Nanobody substitutions against 6-carboxy-5,6,7,8-tetrahydropterin synthase

The target is bacterial 6-carboxy-5,6,7,8-tetrahydropterin synthase: MYELTIKRSFVAKHGLRHYQGGTEPIHEHEWHVWITITGTTLDQSGCLIDFVDLNTWFEQSIADWNGKILNEVPPFDDKTSSPSAENVAKVIYNRLSEVVPNTVVLRQIEVEEEPGCRAAYRGMD

The starting nanobody, numbered sequentially along its chain, is: DVQLQASGGGSVQAGGSLRLSCVASQNNIDFFVVGWYRQVPGSQRERVALILGALILYAGSVEGRFTISRDNAKNSIYLQMNNLKPEDSAVYYCRAQSLDRYWGQGTQVTVSS

Modelled complex:
């Protein structure tokens, strides 16, 4: 079993909904994202997946959020959806899991917006 | 909550064309990963085509014959299927996904040789 992880980042503002009696004041983070892929089959170049492709797919998965206020763009413009690190990880996972080839498994998306505090989603729902 | 209504299936002879449509109940599907999947009895659903942002992906077996498109003003996703083959016979499902995943009802496509 091979495993690889790439790290990417994007900038966006957010405020947690239903937090201590209301929505937090909107504030900005650099969002660090770790993408973990697993598989048993390598291509002719000895790679699980082409990193250029994986980077392109990641950039498309967050393109509508980059530089935005997450509370104002789907899916977090719905007041029942809080733009927490957990939910951000889940959305990125759900978007990327559709595009990865069937020769690999998207194992997890891990997100850090507050230094030292990471949330991960593994698609086990 | 998003509901998806798929239509446009039917029977055609090999070499024919069909256009599938999928209408979403809510606006803003342009922020979703959207696509078409198909399933023959006894098999898993397979990805046929999808749109993620500016990225469009096709299954190798349909590339050059099928075209996925999206009309955001109508909250609709289309699959133009040309030069149909008997192996394209399946139930076709539209899908949209962001925080949650949504499936449309299947629409049957039958291609006779």
């Amino acid at each position: 079993m091979y495993e690889l992880t790439i790290k990417r980042s994007f900038v966006a503002k957010h405020g947690l909904r239903h937090y201590q009696g209301g929505t937090e004041p909107i504030h900005e983070h650099e969002w660090h994202v770790w993408i973990t892929i697993t598989g048993t089959t390598l291509d002719q170049s000895g790679c699980l997946i082409d990193f250029v492709d994986l980077n392109t797919w990641f950039e498309q998965s967050i393109a509508d959020w980059n530089g935005k206020i997450l509370n104002e763009v789907p899916p977090f413009d719905d007041k029942t959806s809080s733009p927490s690190a957990e939910n951000v990880a889940k959305v990125i996972y759900n978007r990327l899991s559709e595009v990865v080839p069937n020769t690999v498994v998207l194992r997890q998306i891990e997100v850090e917006e507050e230094p030292g505090c990471r949330a991960a989603y593994r698609g086990m729902d | 909550d998003v509901q998806l209504q798929a239509s446009g299936g039917g029977s055609v002879q090999a070499g024919g064309s069909l256009r599938l449509s999928c209408v979403a109940s809510q606006n803003n599907i342009d922020f979703f990963v959207v696509g078409w999947y198909r399933q023959v009895p006894g098999s898993q659903r397979e990805r046929v085509a999808l749109i993620l942002g500016a990225l469009i992906l096709y299954a190798g077996s349909v590339e050059g014959r099928f075209t996925i498109s999206r009309d955001n003003a109508k909250n609709s996703i289309y699959l133009q299927m040309n030069n149909l083959k008997p192996e394209d016979s399946a139930v076709y499902y539209c899908r949209a996904q962001s925080l949650d995943r949504y499936w449309g009802q299947g629409t049957q496509v039958t291609v006779s040789s």

Every structure and binding verdict here comes from computation, and none from experiment.

1. In the starting design, the first incumbent, binder N28 touches target P74, binder L57 touches target V99, and binder R95 forms a salt bridge with target E98. What verdict would you give N28R+L57G+R95N? Neutral; predicted binding is about flat, and the incumbent stays. R28 pairs with target D77, while G57, N95 and binder V33 lose their contacts. Binder R47 and R101 form salt bridges with target E98, which may offset the losses.

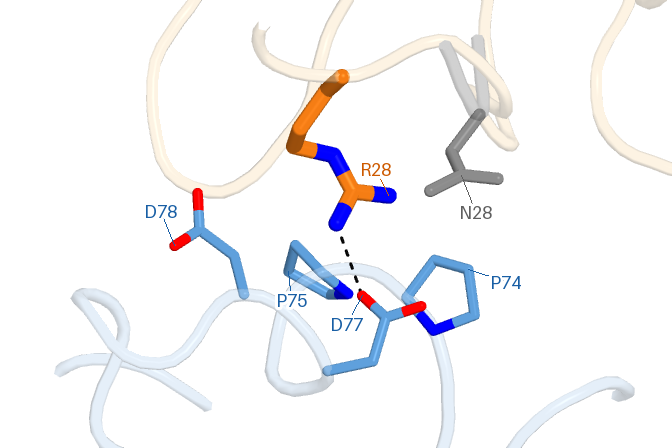
N28R near target P74, P75, D77 and D78, with the old binder laid onto the new pose, the old side chain gray, the new orange and target residues blue. Throughout, dashed lines are the polar contacts of just the one model drawn; the text goes by what most predictions agree on, which may be fewer bonds.

2. Binder G53, in CDR2, only grazes target Q60. After G53A, does predicted binding go down? No, it stays roughly level, so glycine remains. The new methyl group rests against Q60, and binder R101 gains a hydrogen bond to target N94, apparently too little to matter.

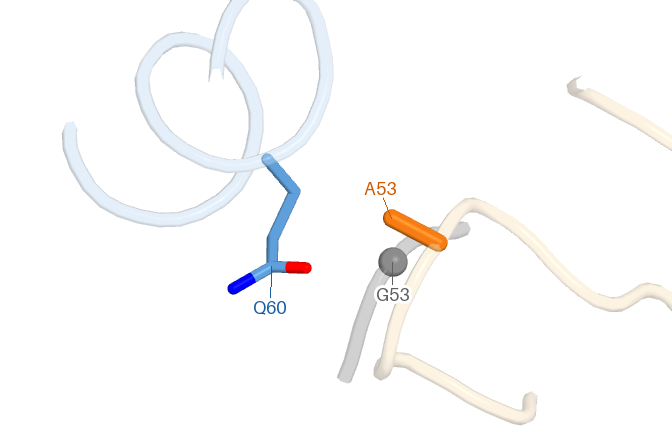
G53A beside target Q60.

3. In CDR2, binder L50 lies against target E98 and V99, and binder L52 against target Q60, R95 and V99. Is the L50E+L52I variant worse at binding than the incumbent? Yes, it is predicted to be far worse and is dropped. It cannot be placed reliably on the target. A carboxylate beside E98 could be repelled, though isoleucine's different branching may also contribute.

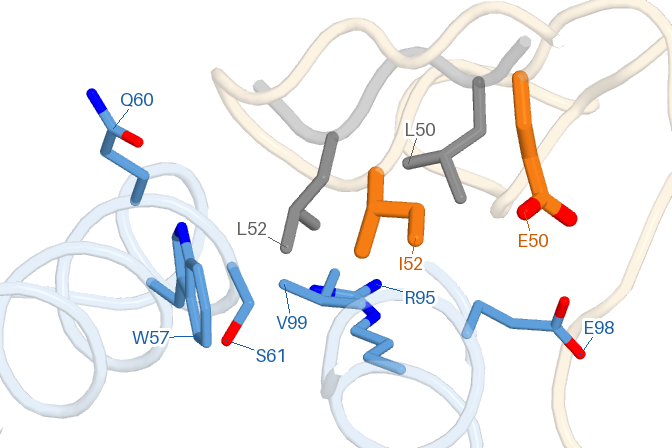
L50E+L52I with target W57, Q60, S61, R95, E98 and V99.

4. The backbone of binder A54 hydrogen-bonds to target Q60, and binder R95 pairs with target E98. How would you judge A54S+R95N? Neutral; computed binding hardly moves, and neither substitution is kept. S54 also bonds to Q60, while binder L99 loses its backbone bond to target N94. As in round 1, binder R101 takes up a salt bridge with E98, possibly covering for the missing arginine.

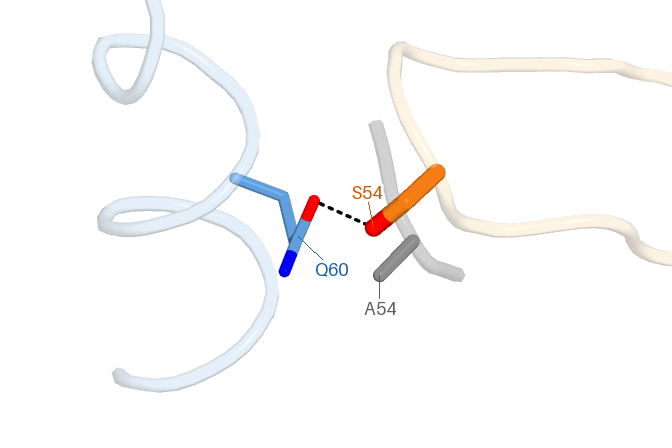
A54S beside target Q60.

5. Binder L55, in CDR2, rests on target W57. Does L55I lower predicted binding? No, it stays about level, and leucine is retained. Isoleucine keeps the W57 contact and adds target Q60, suggesting that either aliphatic shape suits this spot.

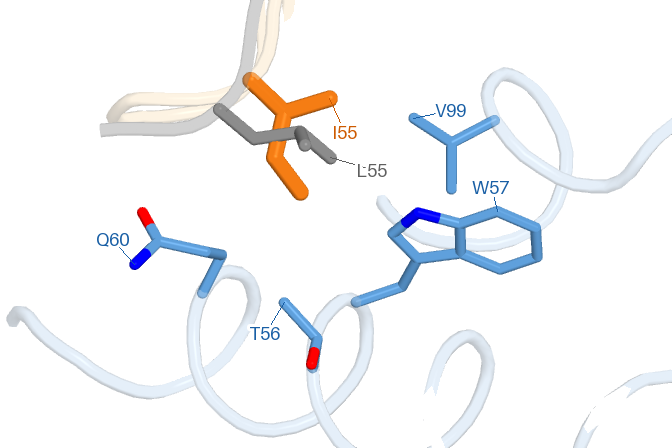
L55I with target T56, W57, Q60 and V99.

6. Binder R101, in CDR3, makes only glancing contact with target N94 and D125. Is R101G worse at binding than the incumbent? No, it is predicted to be better and becomes the new incumbent. Glycine makes no lasting contact, but binder R47 gains a hydrogen bond to the backbone of target V100, and the backbone of binder L99 gains one to target K90. Binder Q97 loses its bond to the target N94 backbone. Removing the long side chain may let the loop settle differently.

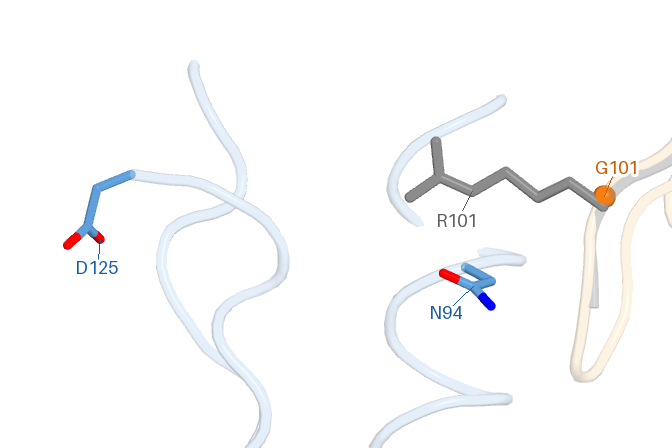
R101G near target N94 and D125.

7. Binder F31, in CDR1, touches target D64 and P74, and its backbone bonds to target R95. In CDR3, binder S98 and L99 make backbone bonds to target N94, with the leucine nestled among target P75, N87, K90 and V91. What is your verdict on F31Y+S98T+L99S? Unfavourable; predicted binding falls sharply, and the incumbent stands. All three positions disengage, and binder L55 and L57 lose contacts too. Binder D30 now pairs with target R95, and binder F32 meets target Q60 and S61, suggesting a shifted pose. Losing the leucine's nonpolar bulk is a plausible cause, but it is not isolated.

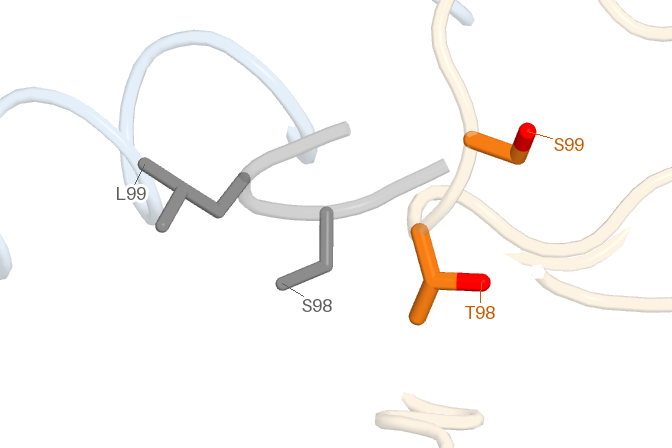
S98T+L99S, with the old binder laid onto the new pose and no target residue near enough to draw.

8. Binder F31 still lies against target D64 and P74, and binder L52 against target Q60, R95 and V99. After F31L+L52F, does predicted binding go down? Yes, steeply, and the pair is discarded. No dependable pose emerges, so contacts cannot show whether removing one ring or adding the other is responsible.

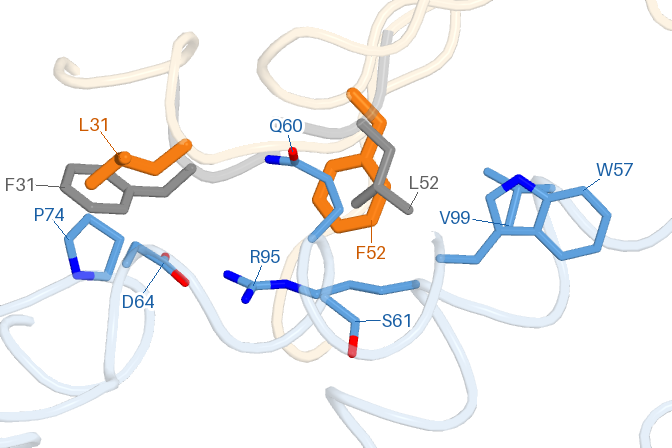
F31L+L52F with target W57, Q60, S61, D64, P74, R95 and V99.

9. L52F alone enlarges the binder residue lying among target Q60, R95 and V99. Is this variant worse at binding than the incumbent? Yes, it is modelled as worse, so leucine stays. The ring keeps those contacts and adds target S61, but binder L55 comes off target W57. Extra bulk here may displace that neighbouring contact.

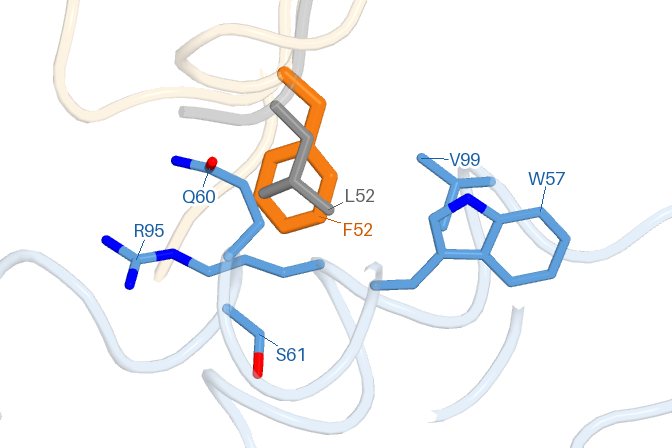
L52F with target W57, Q60, S61, R95 and V99.

10. Binder D30 and G53 just brush target D64 and Q60, respectively, while binder L52 meets target Q60, R95 and V99. How would you rate D30Y+L52I+G53L? Unfavourable; predicted binding goes down, and nothing is kept. Y30 finds no stable partner, L53 reaches target D64, and I52 retains only target R95. Binder A54 also loses its backbone bond to Q60. Isoleucine may fit less well than leucine, although the other substitutions could share the blame.

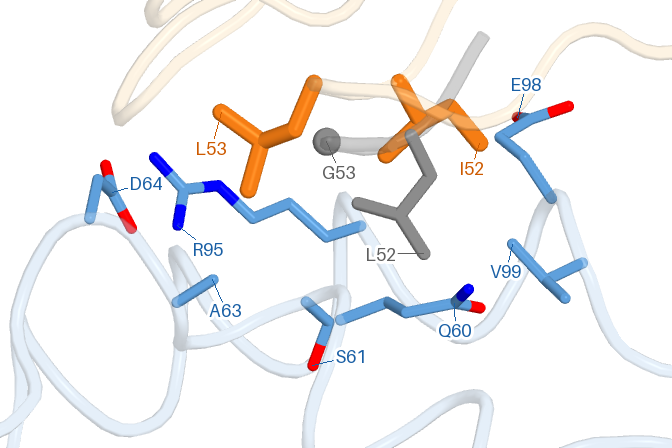
L52I+G53L with target Q60, S61, A63, D64, R95, E98 and V99.

11. Binder L99 covers target P75, N87, K90 and V91, and binder D100 forms a salt bridge with that lysine. Does L99S+D100Y reduce predicted binding? Yes, greatly, and the incumbent holds. The variant has no trustworthy placement. Giving up a nonpolar anchor and a charge pair together probably loosens the grip of CDR3.

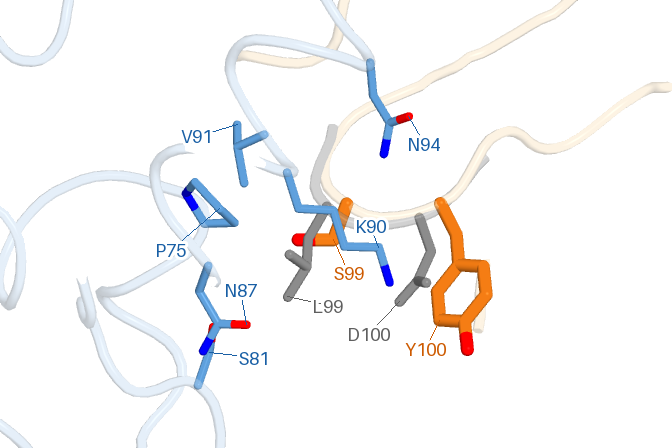
L99S+D100Y with target P75, S81, N87, K90, V91 and N94.

12. Binder F31 contacts target D64 and P74, while binder G53 scarcely reaches target Q60. Is F31H+G53Q worse at binding than the incumbent? No, it is predicted to be better, and both substitutions join R101G. H31 keeps the P74 contact and the backbone bond to target R95. Q53 stretches across target Q60, A63 and D64, and binder L55 adds target Q60 and V99. Polar side chains may suit the surroundings of acidic D64, but neither substitution can be credited alone.

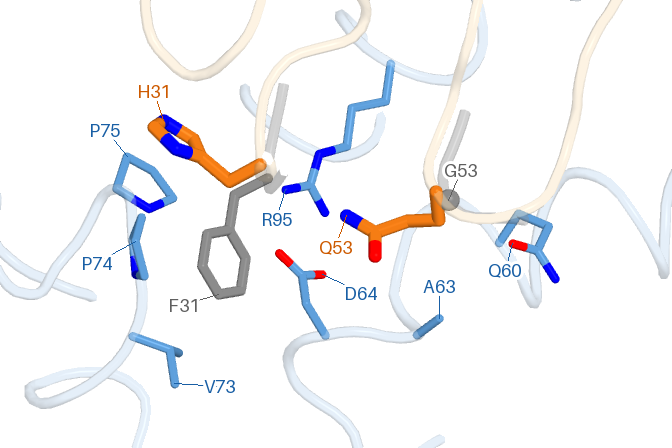
F31H+G53Q with target Q60, A63, D64, V73, P74, P75 and R95.

13. Binder A54 bonds through its backbone to target Q60, and binder Q97, in CDR3, lies against target N94 and E98. What verdict would you give A54D+Q97L? Unfavourable; computed binding drops heavily, and the pair is rejected. D54 preserves the backbone bond, but L97 touches only E98. The hydrogen bonds from binder H31 to target R95 and from binder R47 to target V100 disappear. Leucine may be a poor match for the polar surface that glutamine covers.

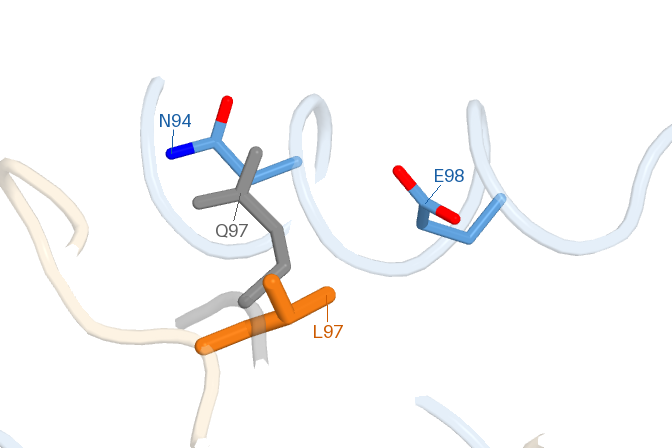
Q97L beside target N94 and E98.

14. Binder V33, in CDR1, sits against target R95 and E98. Binder A54 bonds to target Q60, and the binder's own R95 pairs with target E98. After V33P+A54P+R95I, does predicted binding go down? Yes, by a wide margin, so the incumbent remains. With the pose uncertain, explanations are tentative. Prolines restrict the backbone and lack its amide hydrogen, and isoleucine cannot form the salt bridge, with binder R101 no longer there to stand in.

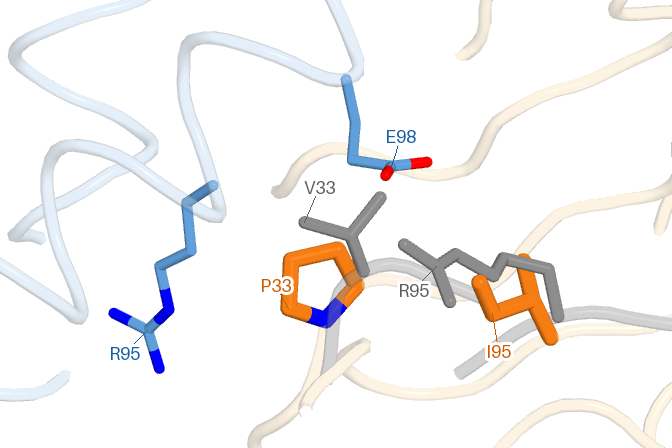
V33P+R95I near target R95 and E98, with the variant laid onto the earlier design's pose.

15. Binder L52 now touches target Q60, S61, R95 and V99, and binder L99 occupies the patch of target P75, N87, K90 and V91. Is L52F+L99D worse at binding than the incumbent? Yes, it is predicted to be much worse and is set aside. D99 makes a salt bridge with K90 and a hydrogen bond to target N94, but gives up the leucine's packing. F52 loses V99, and binder Q53 leaves target Q60 and D64. L52F is already unfavourable alone, and the new charge pair seems not to repay the lost nonpolar contact.

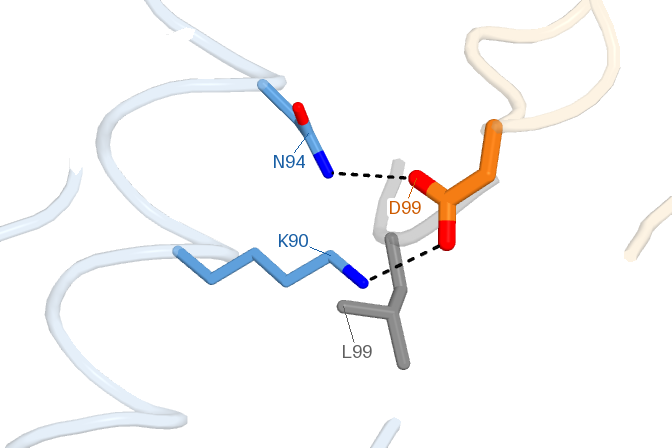
L99D near target K90 and N94, with the old binder laid onto the new pose.

16. Binder A54 and S98 offer only backbone bonds, to target Q60 and N94 respectively, while binder L99 sits among target P75, N87, K90 and V91. How would you judge A54D+S98L+L99F? Favourable; predicted binding goes up, and all three enter the incumbent. The backbone bonds survive, L98 adds contact with target P74 and P75, and F99 covers the same patch as leucine. Binder Q53 also gains a hydrogen bond to target D64. More nonpolar contact around the prolines is a likely reason, though no substitution is isolated. The tolerance of D54 here points to Q97L as the likelier problem in round 13.

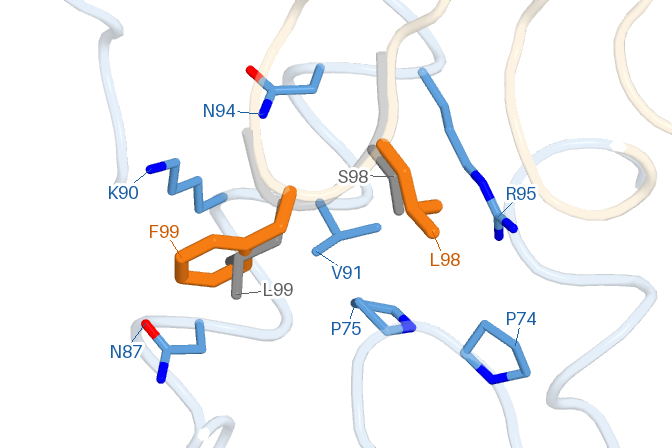
S98L+L99F with target P74, P75, N87, K90, V91, N94 and R95.

17. In CDR1, binder N28 touches target P74, and binder V33 touches target R95 and E98. Does N28W+V33R lower predicted binding? Yes, severely, and neither substitution is adopted. No reliable pose is found. Arginine at position 33 could crowd the interface and repel target R95, although the bulky tryptophan may also interfere.

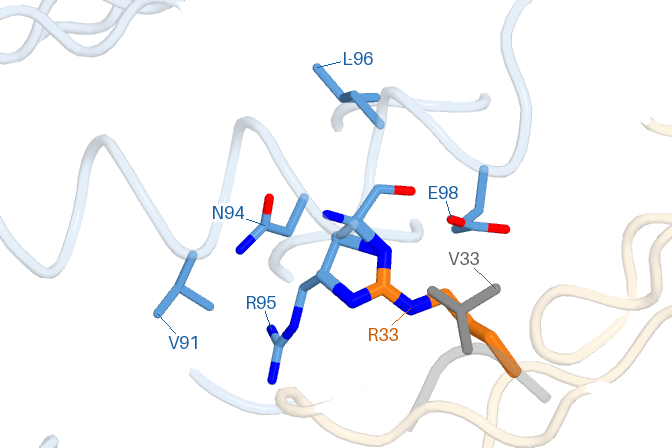
V33R with target V91, N94, R95, L96 and E98.

The best design overall comes from round 16, carries F31H+G53Q+A54D+S98L+L99F+R101G, and is predicted to bind far better than the start: DVQLQASGGGSVQAGGSLRLSCVASQNNIDHFVVGWYRQVPGSQRERVALILQDLILYAGSVEGRFTISRDNAKNSIYLQMNNLKPEDSAVYYCRAQLFDGYWGQGTQVTVSS

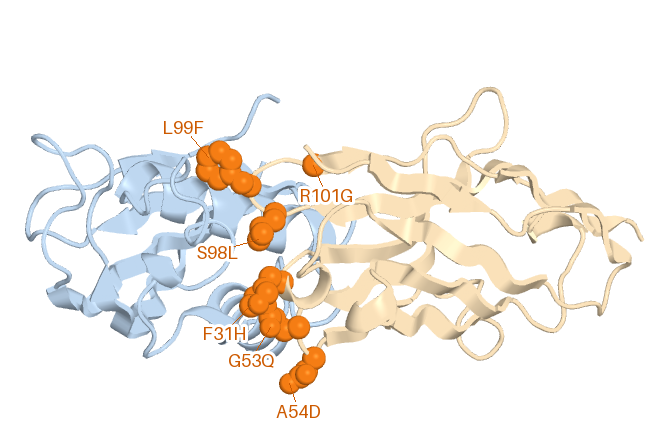
The whole final complex, with the target pale blue, the binder pale orange and the side chains that differ from the start as orange spheres.

The predictions favour a binder with large nonpolar side chains at CDR3 positions 98 and 99, covering target P74, P75 and V91 while their backbone bonds to target K90 and N94. In CDR2, they favour leucine at 52, accompanied by aliphatic residues at 50, 55 and 57 along target W57, E98 and V99. Binder H31 and Q53 together supply polar partners for target D64, and glycine is preferred to arginine at binder position 101. The best design also keeps binder V33, Y37, R47, R95 and Q97 around target E98, and binder D100 paired with target K90.

The clearest single substitution to avoid is L52F. The predictions also disfavour variants with serine or aspartate at binder position 99, isoleucine at 52, glutamate at 50, leucine at 97, or proline or arginine at 33, although each of these appears only alongside other substitutions.